Designing a nanobody against cytochrome c

The target is a cytochrome c from Hyphomicrobiales, possibly a single domain of the protein. The site of interest is a mostly helical surface with an adjoining loop.

Target sequence: MRRFLLSLSTLAIIAGVAHAGPVEDREALMKERGRLMGELGKMAKGEVAFDAAATLAALQTLQANAEKGLDVDGLWPAGSQGDTEASPKIWEDNAGFKAESEKYKSVVDAAVASAPADVAGLQAAMGSMGQECAACHQTYRVKK

Starting nanobody: EVQLVESGGGLVQAGGSLRLSCVASGIDVSDSLLAWYRQPPGNERDWVATIFGTYIDYADSVKGRFTVSRDNAKNTLYLQMNSLEPEDTATYYCWDFWNFIWGQGTLVTVSS

Computed backbone of the complex, before any changes:
């Protein structure tokens, strides 16, 4: 009788998955923001029927997204520009960029509080948010 | 392809009026989020007005003097500018939010 002693299984140390950096994090926030604005836009244009509950849920998700966007130092640390759509103006006028981020948050908060009940209310909320999107992108984004 | 073409700029004396046009193609102005911006010489673009469906809003500096309107049959956005001041001197652009598209601009010069 030969008993083969199975050698102890080598504990495979799985190297930790690399965490997303600040560039990936802010791009994910902007992508989510664009997706949610696109979903709201379909209702506002009449391509999809207006749904007040879906509208409020999308606006509340945008509100949480805007709150995360207030972490300017974490999302836009010095030296993180690279070859991206980020303008150097974000770091040259960092206080101005933070102020724009706070203004966008306040506009989204007002949109949530308005709780749009029809297409006209949704159009008003999106008009206000779209104005801030354009203001920020004009100053702090370069088109690649 | 989306295109915006501004026209109607020119030289006008202070207190005068102009109407700017923005002719759109590839979008429908009746259901688009559109805006007017202006770029004074040597400055960045400043927001002037926004229109989306029944929503219209204006910058404080132009309220009561400027009016946005549309002609859906001509697919055209308008900016009626009254009581013009030298500070209104700028290149005026229309903007489409959905496509991030600017027109080429039309120059307005207001002389004293």
């Amino acid at each position: 009788m030969r008993r083969f002693l199975l050698s102890l299984s080598t504990l495979a140390i799985i190297a930790g998955v690399a965490h997303a950096g600040p560039v990936e994090d802010r791009e994910a926030l902007m992508k989510e923001r664009g997706r949610l604005m696109g979903e709201l836009g379909k209702m506002a244009k009449g391509e999809v029927a207006f749904d007040a509950a879906a509208t409020l849920a999308a606006l509340q998700t945008l509100q949480a997204n805007a709150e995360k966007g207030l972490d300017v130092d974490g999302l836009w640390p010095a030296g993180s520009q690279g070859d991206t759509e980020a303008s150097p103006k974000i770091w040259e006028d960092n206080a101005g960029f933070k102020a724009e981020s706070e203004k966008y948050k306040s506009v989204v908060d007002a949109a949530v509080a308005s709780a749009p009940a029809d297409v006209a209310g949704l159009q008003a909320a999106m008009g206000s948010m779209g104005q801030e999107c354009a203001a920020c992108h004009q100053t702090y984004r370069v088109k690649k | 392809e989306v295109q915006l073409v501004e026209s109607g700029g020119g030289l006008v004396q202070a207190g005068g009026s102009l109407r700017l046009s923005c002719v759109a193609s590839g979008i429908d102005v009746s259901d688009s989020l559109l805006a007017w911006y202006r770029q004074p010489p040597g400055n960045e673009r400043d927001w002037v007005a926004t229109i989306f469906g029944t929503y219209i809003d204006y910058a404080d500096s132009v309220k009561g003097r400027f009016t946005v309107s549309r002609d859906n049959a001509k697919n055209t956005l308008y900016l009626q500018m009254n009581s013009l001041e030298p500070e209104d001197t700028a290149t005026y652009y229309c903007w489409d939010f959905w496509n991030f598209i600017w027109g080429q601009g039309t120059l307005v010069t207001v002389s004293s």

Nothing here is measured: all structures and outcomes are computed predictions. Each round makes replacements in the parent, the best nanobody so far. Numbering runs sequentially along each chain and follows no antibody scheme.

Q: Round 1 makes p.Leu33Ala in CDR1 and p.Phe52Leu in CDR2. The starting nanobody cannot be placed reliably on the target, so its contacts are unknown. Is this pair an upgrade for binding?

A: No, it's a predicted downgrade. Both side chains lose hydrophobic surface, but there are still no dependable contacts to explain the result.

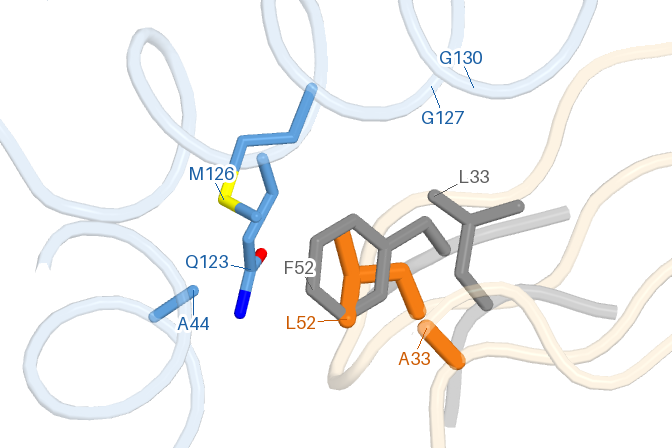
Replacements p.Leu33Ala and p.Phe52Leu, with old side chains in gray, new ones in orange, and target residues including Ala44, Gln123 and Met126 in blue. Throughout, dashed lines are the polar contacts of just the one model drawn; some don't hold up in repeat predictions, and the text doesn't count them.

Q: With p.Phe52Ser alone in round 2, is binding tightened or loosened?

A: Loosened, by the look of the prediction. Placement remains uncertain, though the loss suggests that a small polar group is a poor substitute for this CDR2 ring.

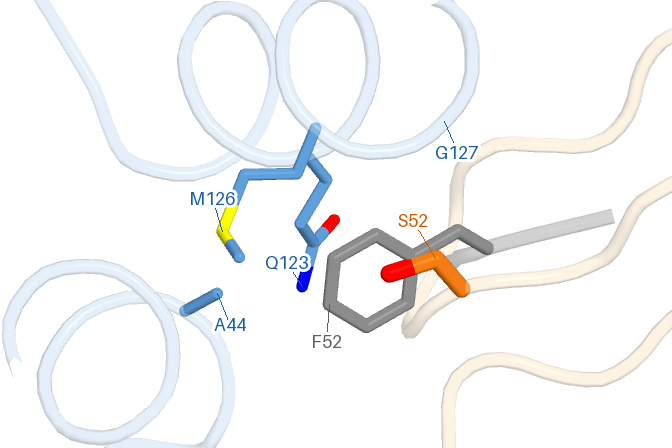
Replacement p.Phe52Ser with target Ala44, Gln123, Met126 and Gly127.

Q: I need a binder at least as good as the parent. Does round 3's p.Trp98Gln, in CDR3, clear that bar?

A: Yes, it's predicted to roughly match it. Exchanging the large ring for an amide leaves the complex unresolved, and the parent stays.

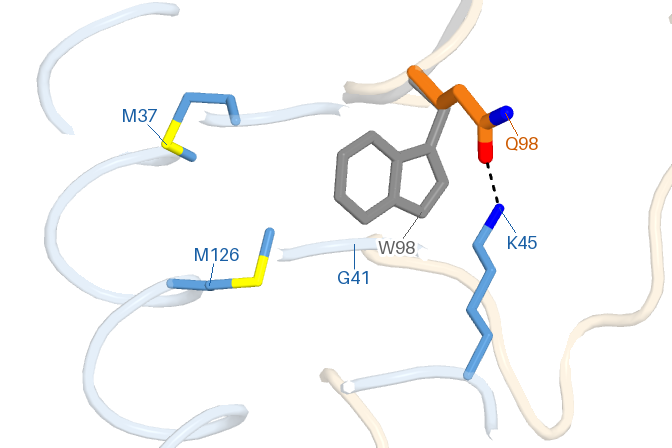
Replacement p.Trp98Gln with target Met37, Gly41, Lys45 and Met126.

Q: Is p.Trp95Phe, which shrinks a CDR3 aromatic in round 4, an upgrade?

A: No, it's a sideways move in the model. No clear interface emerges, and Trp95 is retained.

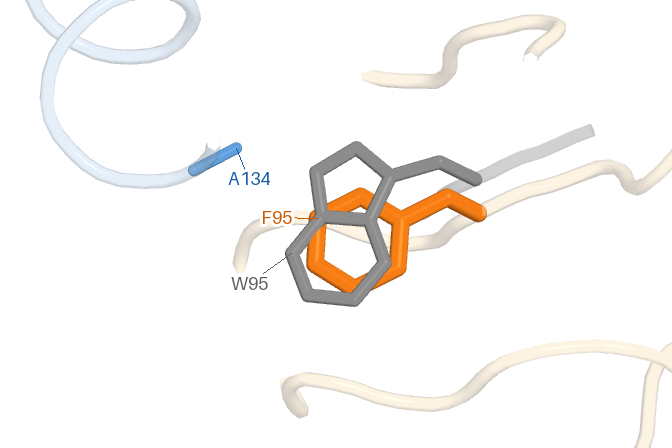
Replacement p.Trp95Phe with target Ala134.

Q: Round 5 gives a flexible CDR2 position a branched side chain, p.Gly53Leu. Does binding tighten or loosen?

A: Seemingly neither. Predicted binding is about the same and the orientation is still unsettled, so Gly53 stays.

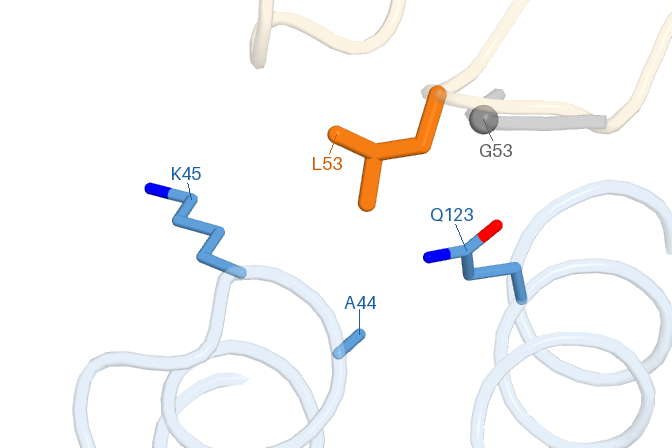
Replacement p.Gly53Leu with target Ala44, Lys45 and Gln123.

Q: Is round 6's CDR3 variant, p.Phe100Leu, at least as good as the parent?

A: Yes, the two are modelled as about equal. Trading one hydrophobic group for another yields no dependable placement, and the parent is unchanged.

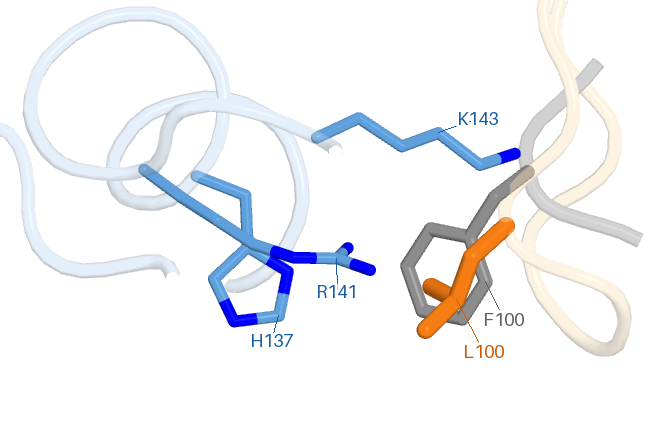
Replacement p.Phe100Leu with target His137, Arg141 and Lys143.

Q: Round 7 combines p.Asp31Thr in CDR1 with p.Tyr55Trp in CDR2, where neither old residue has known contacts. Is this an upgrade?

A: Yes, it's a predicted upgrade and becomes the parent. A defined interface appears, with Trp55 lying against target Ala124, Gly127 and Ser128, and Thr31 grazing target Lys45. The three small helix residues plausibly leave room for a broad ring, although neither replacement can be credited alone.

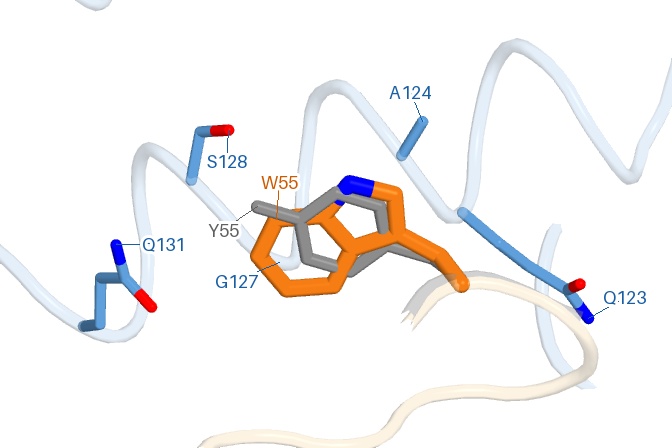
Replacement p.Tyr55Trp with target residues including Ala124, Gly127 and Ser128.

Q: In CDR2, Thr50 hydrogen-bonds to target Gln131. With p.Thr50Tyr in round 8, is binding tightened or loosened?

A: Loosened, according to the model, and the nanobody loses its defined placement. Perhaps this parent has too few other anchors to give up the hydrogen bond.

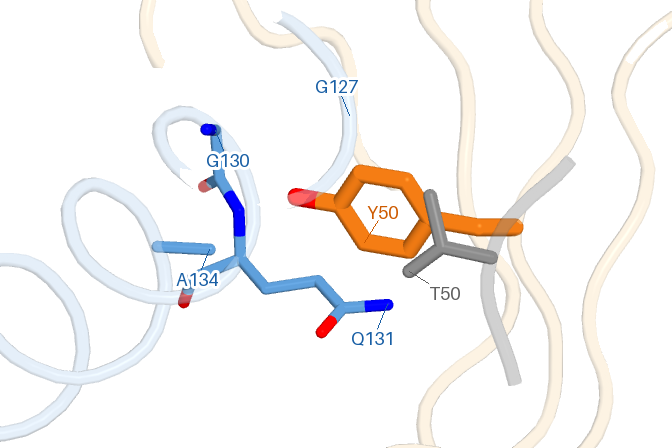
Replacement p.Thr50Tyr with target Gly127, Gly130, Gln131 and Ala134.

Q: In CDR3, Phe100 rests against target His137 and Arg141. Does round 9's p.Phe100Glu clear the bar set by the parent?

A: Yes, and it's predicted to surpass it by far, becoming the new parent. Glu100 forms a salt bridge with target Arg141. A negative carboxylate likely suits this positively charged loop much better than a hydrophobic ring does.

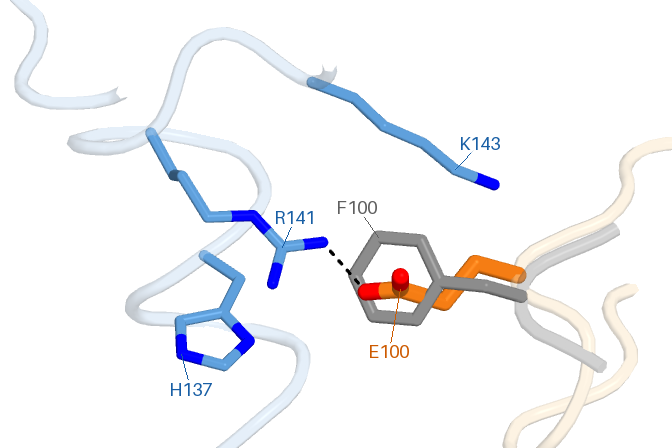
Replacement p.Phe100Glu with target His137, Arg141 and Lys143.

Q: Round 10 makes p.Leu33Ile, p.Phe52Asp and p.Trp55Phe. In the parent, Leu33 brushes target Met126, Gly127 and Gly130, Phe52 sits against target Ala44, Gln123 and Met126, and Trp55 covers target Ala124 and Gly127. Is the trio an upgrade?

A: No, it's a large predicted downgrade. Each position keeps only part of its footprint: Ile33 meets target Met126, Asp52 target Gln123, and Phe55 target Ala124. Putting a charge on a largely nonpolar patch is a plausible cause, but the effects cannot be separated.

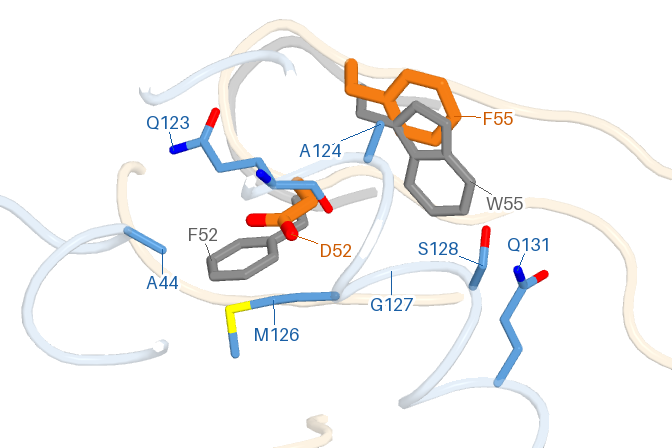
Replacements p.Phe52Asp and p.Trp55Phe with target residues including Ala44, Gln123, Ala124 and Met126.

Q: Round 11 pairs p.Trp55Tyr, at the ring covering target Ala124 and Gly127, with p.Glu100Phe, at the salt bridge to target Arg141. Is binding tightened or loosened?

A: Loosened, going by the prediction. Tyr55 keeps those contacts and adds target Gln123, while Phe100 leans on target His137 and the salt bridge disappears. Framework Tyr37 also loses touch with target Gln138. Given round 9, the missing charge pair is the likelier cause.

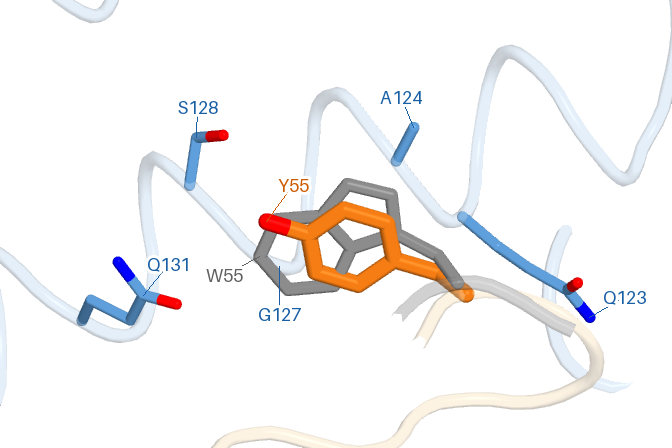
Replacement p.Trp55Tyr with target residues including Gln123, Ala124 and Gly127.

Q: The nanobody's Leu33 only skims target Met126, Gly127 and Gly130. Does round 12's p.Leu33Lys at least match the parent?

A: No, it's predicted to fall far short, with no reliable placement. Light contact does not make a position free to vary: this patch offers no countercharge, so burying lysine is probably costly.

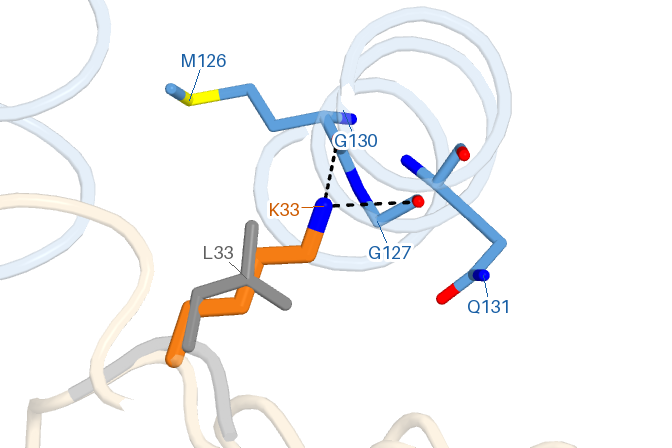
Replacement p.Leu33Lys with target Met126, Gly127, Gly130 and Gln131.

Q: Round 13's p.Phe52Gly removes the ring that meets target Ala44, Gln123 and Met126. Is that an upgrade?

A: No, it's a steep downgrade in the model. Gly52 retains only a glancing contact with target Gln123. The ring likely fills space between the target's helices, which fits the earlier loss with serine.

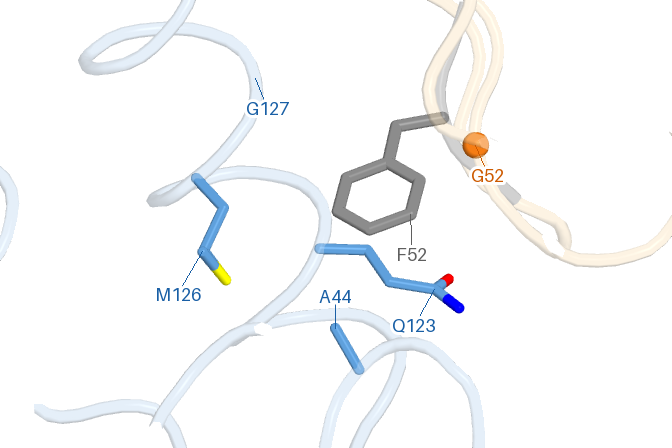
Replacement p.Phe52Gly with target Ala44, Gln123, Met126 and Gly127.

Q: Round 14 repeats p.Thr50Tyr on the current parent, whose Thr50 both touches and hydrogen-bonds to target Gln131. Does binding tighten or loosen?

A: It tightens, by the look of the model, and this variant becomes the parent. Tyr50 lies against target Gln131 without the hydrogen bond. The only difference from round 8 is Glu100, whose salt bridge may steady the complex enough for the larger ring to pay off.

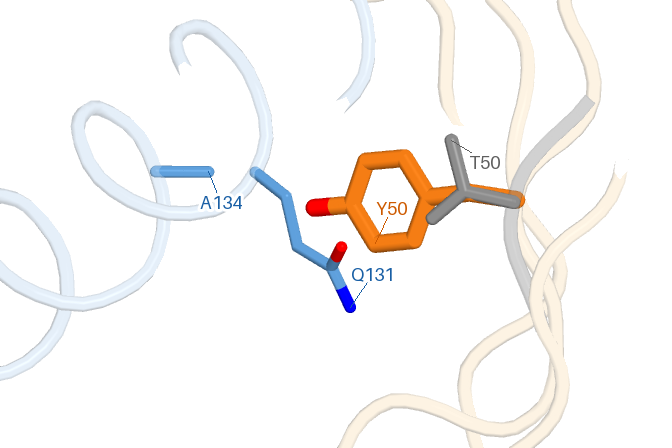
Replacement p.Thr50Tyr with target Gln131 and Ala134.

Q: Round 15 makes p.Thr31Gln, p.Phe52Ser and p.Phe97Tyr. The parent's Thr31 touches target Lys45, Phe52 meets target Ala44, Gln123 and Met126, and Phe97 in CDR3 rests on target Met37 and Gly130. Does the variant clear the parent's bar?

A: No, predicted binding falls far short, and no trustworthy interface remains. Serine at 52 is already unfavorable alone in round 2, though the longer side chain at 31 and the added hydroxyl at 97 may contribute.

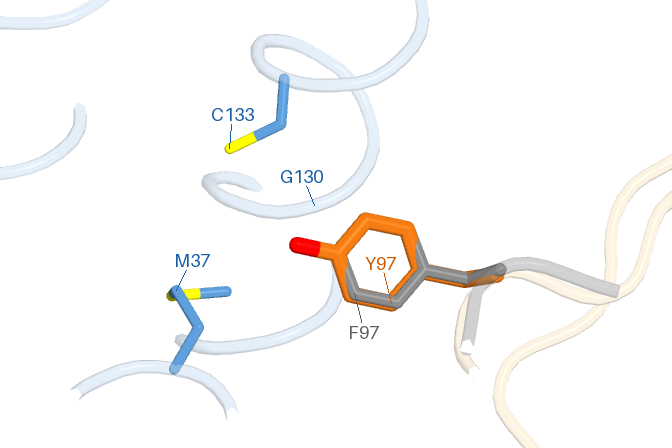
Replacement p.Phe97Tyr with target Met37, Gly130 and Cys133.

Q: Round 16 combines p.Tyr50Arg, p.Phe52Leu and p.Glu100Tyr. Beforehand, Tyr50 contacts target Gln131, Phe52 contacts target Ala44, Gln123 and Met126, and Glu100 forms salt bridges with target Arg141 and Lys143. Is this an upgrade?

A: No, it's a large computed downgrade, and the nanobody's position becomes uncertain. Losing both the rings at 50 and 52 and the negative charge at 100 probably removes too much support, with each share unknown.

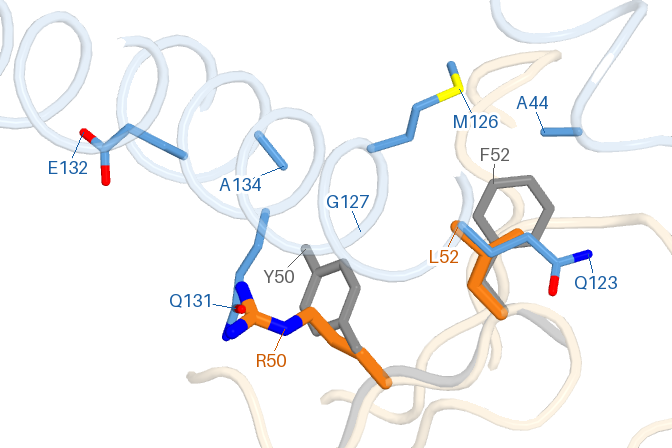
Replacements p.Tyr50Arg and p.Phe52Leu, laid onto the parent's pose, with target residues including Ala44, Met126 and Gln131.

Q: Round 17 makes p.Asp28Thr and p.Thr31Asn in CDR1, plus p.Asp57Asn in CDR2. Asp28 has no lasting target contact, Thr31 touches target Lys45, and Asp57 just reaches target Gln131. Is binding tightened or loosened?

A: Tightened, the prediction suggests, and all three are carried forward. Asn31 keeps the contact with target Lys45 and hydrogen-bonds to its backbone, while Asn57 hydrogen-bonds to target Gln131. The nanobody's Phe52 now also reaches target Lys45, and Thr28 still has no steady partner. The new hydrogen bonds plausibly explain the gain, though no replacement is tested alone.

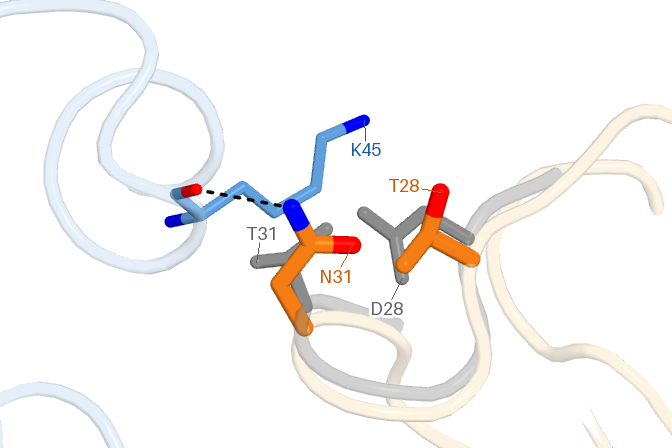
Replacements p.Asp28Thr and p.Thr31Asn with target Lys45.

Q: Round 18 makes p.Asn31Asp, p.Leu33Phe and p.Trp98Tyr. The parent's Asn31 hydrogen-bonds to the backbone of target Lys45, Leu33 rests on target Gly127, and Trp98 covers target Met37, Gly41 and Met126. Is the variant at least as good?

A: No, it's modelled as far worse and cannot be placed reliably. Asp31 lacks the amide's hydrogen-bond donor, Phe33 may crowd the helix, and Tyr98 offers less nonpolar surface. Any of these could matter.

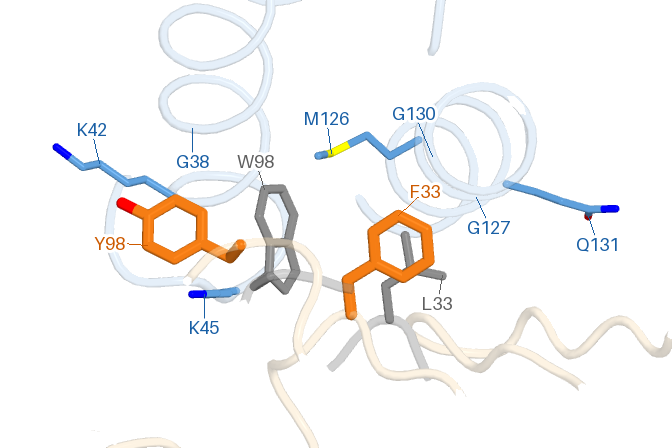
Replacements p.Leu33Phe and p.Trp98Tyr with target residues including Lys45, Met126 and Gly127.

The best design overall comes from round 17 and is predicted to bind far better than the start, with a confidently modelled interface. It carries p.Asp28Thr, p.Asp31Asn, p.Thr50Tyr, p.Tyr55Trp, p.Asp57Asn and p.Phe100Glu.

Final nanobody: EVQLVESGGGLVQAGGSLRLSCVASGITVSNSLLAWYRQPPGNERDWVAYIFGTWINYADSVKGRFTVSRDNAKNTLYLQMNSLEPEDTATYYCWDFWNEIWGQGTLVTVSS

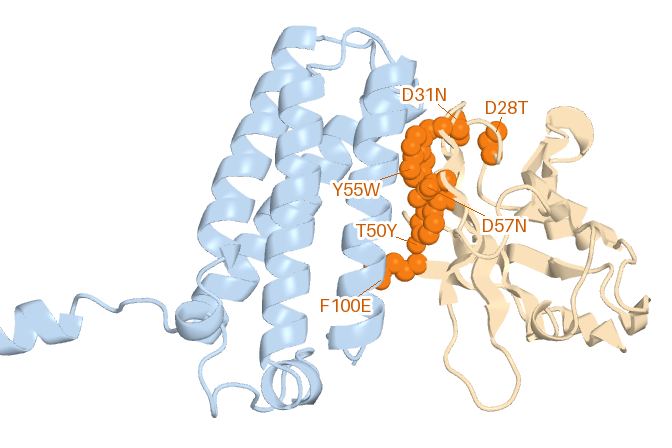
The whole final complex, with the target pale blue, the nanobody pale orange, and side chains that differ from the start as orange spheres.

Against this target, the predictions most clearly favor an acidic side chain at nanobody position 100, facing target Arg141, and a hydrophobic ring at 52, over target Ala44, Gln123 and Met126. Further rings cover the target's small residues and methionines: Trp55 on Ala124, Gly127 and Ser128, Phe97 on Met37 and Gly130, Trp98 on Met37, Gly41 and Met126, and Trp95 on Ala134. Their individual worth is less certain, and single replacements at 95 and 98 make little difference in the poorly placed starting design.

Around this core, the favored design has neutral amides at 31 and 57, hydrogen-bonding to the backbone of target Lys45 and to target Gln131. Tyrosine at 50 helps only with Glu100 present. Framework Trp47 also meets target Gln131, and framework Tyr37 hydrogen-bonds to target Gln138. The predictions argue against shrinking Phe52, giving up the charge at 100, or putting lysine at 33, where leucine remains the safest choice.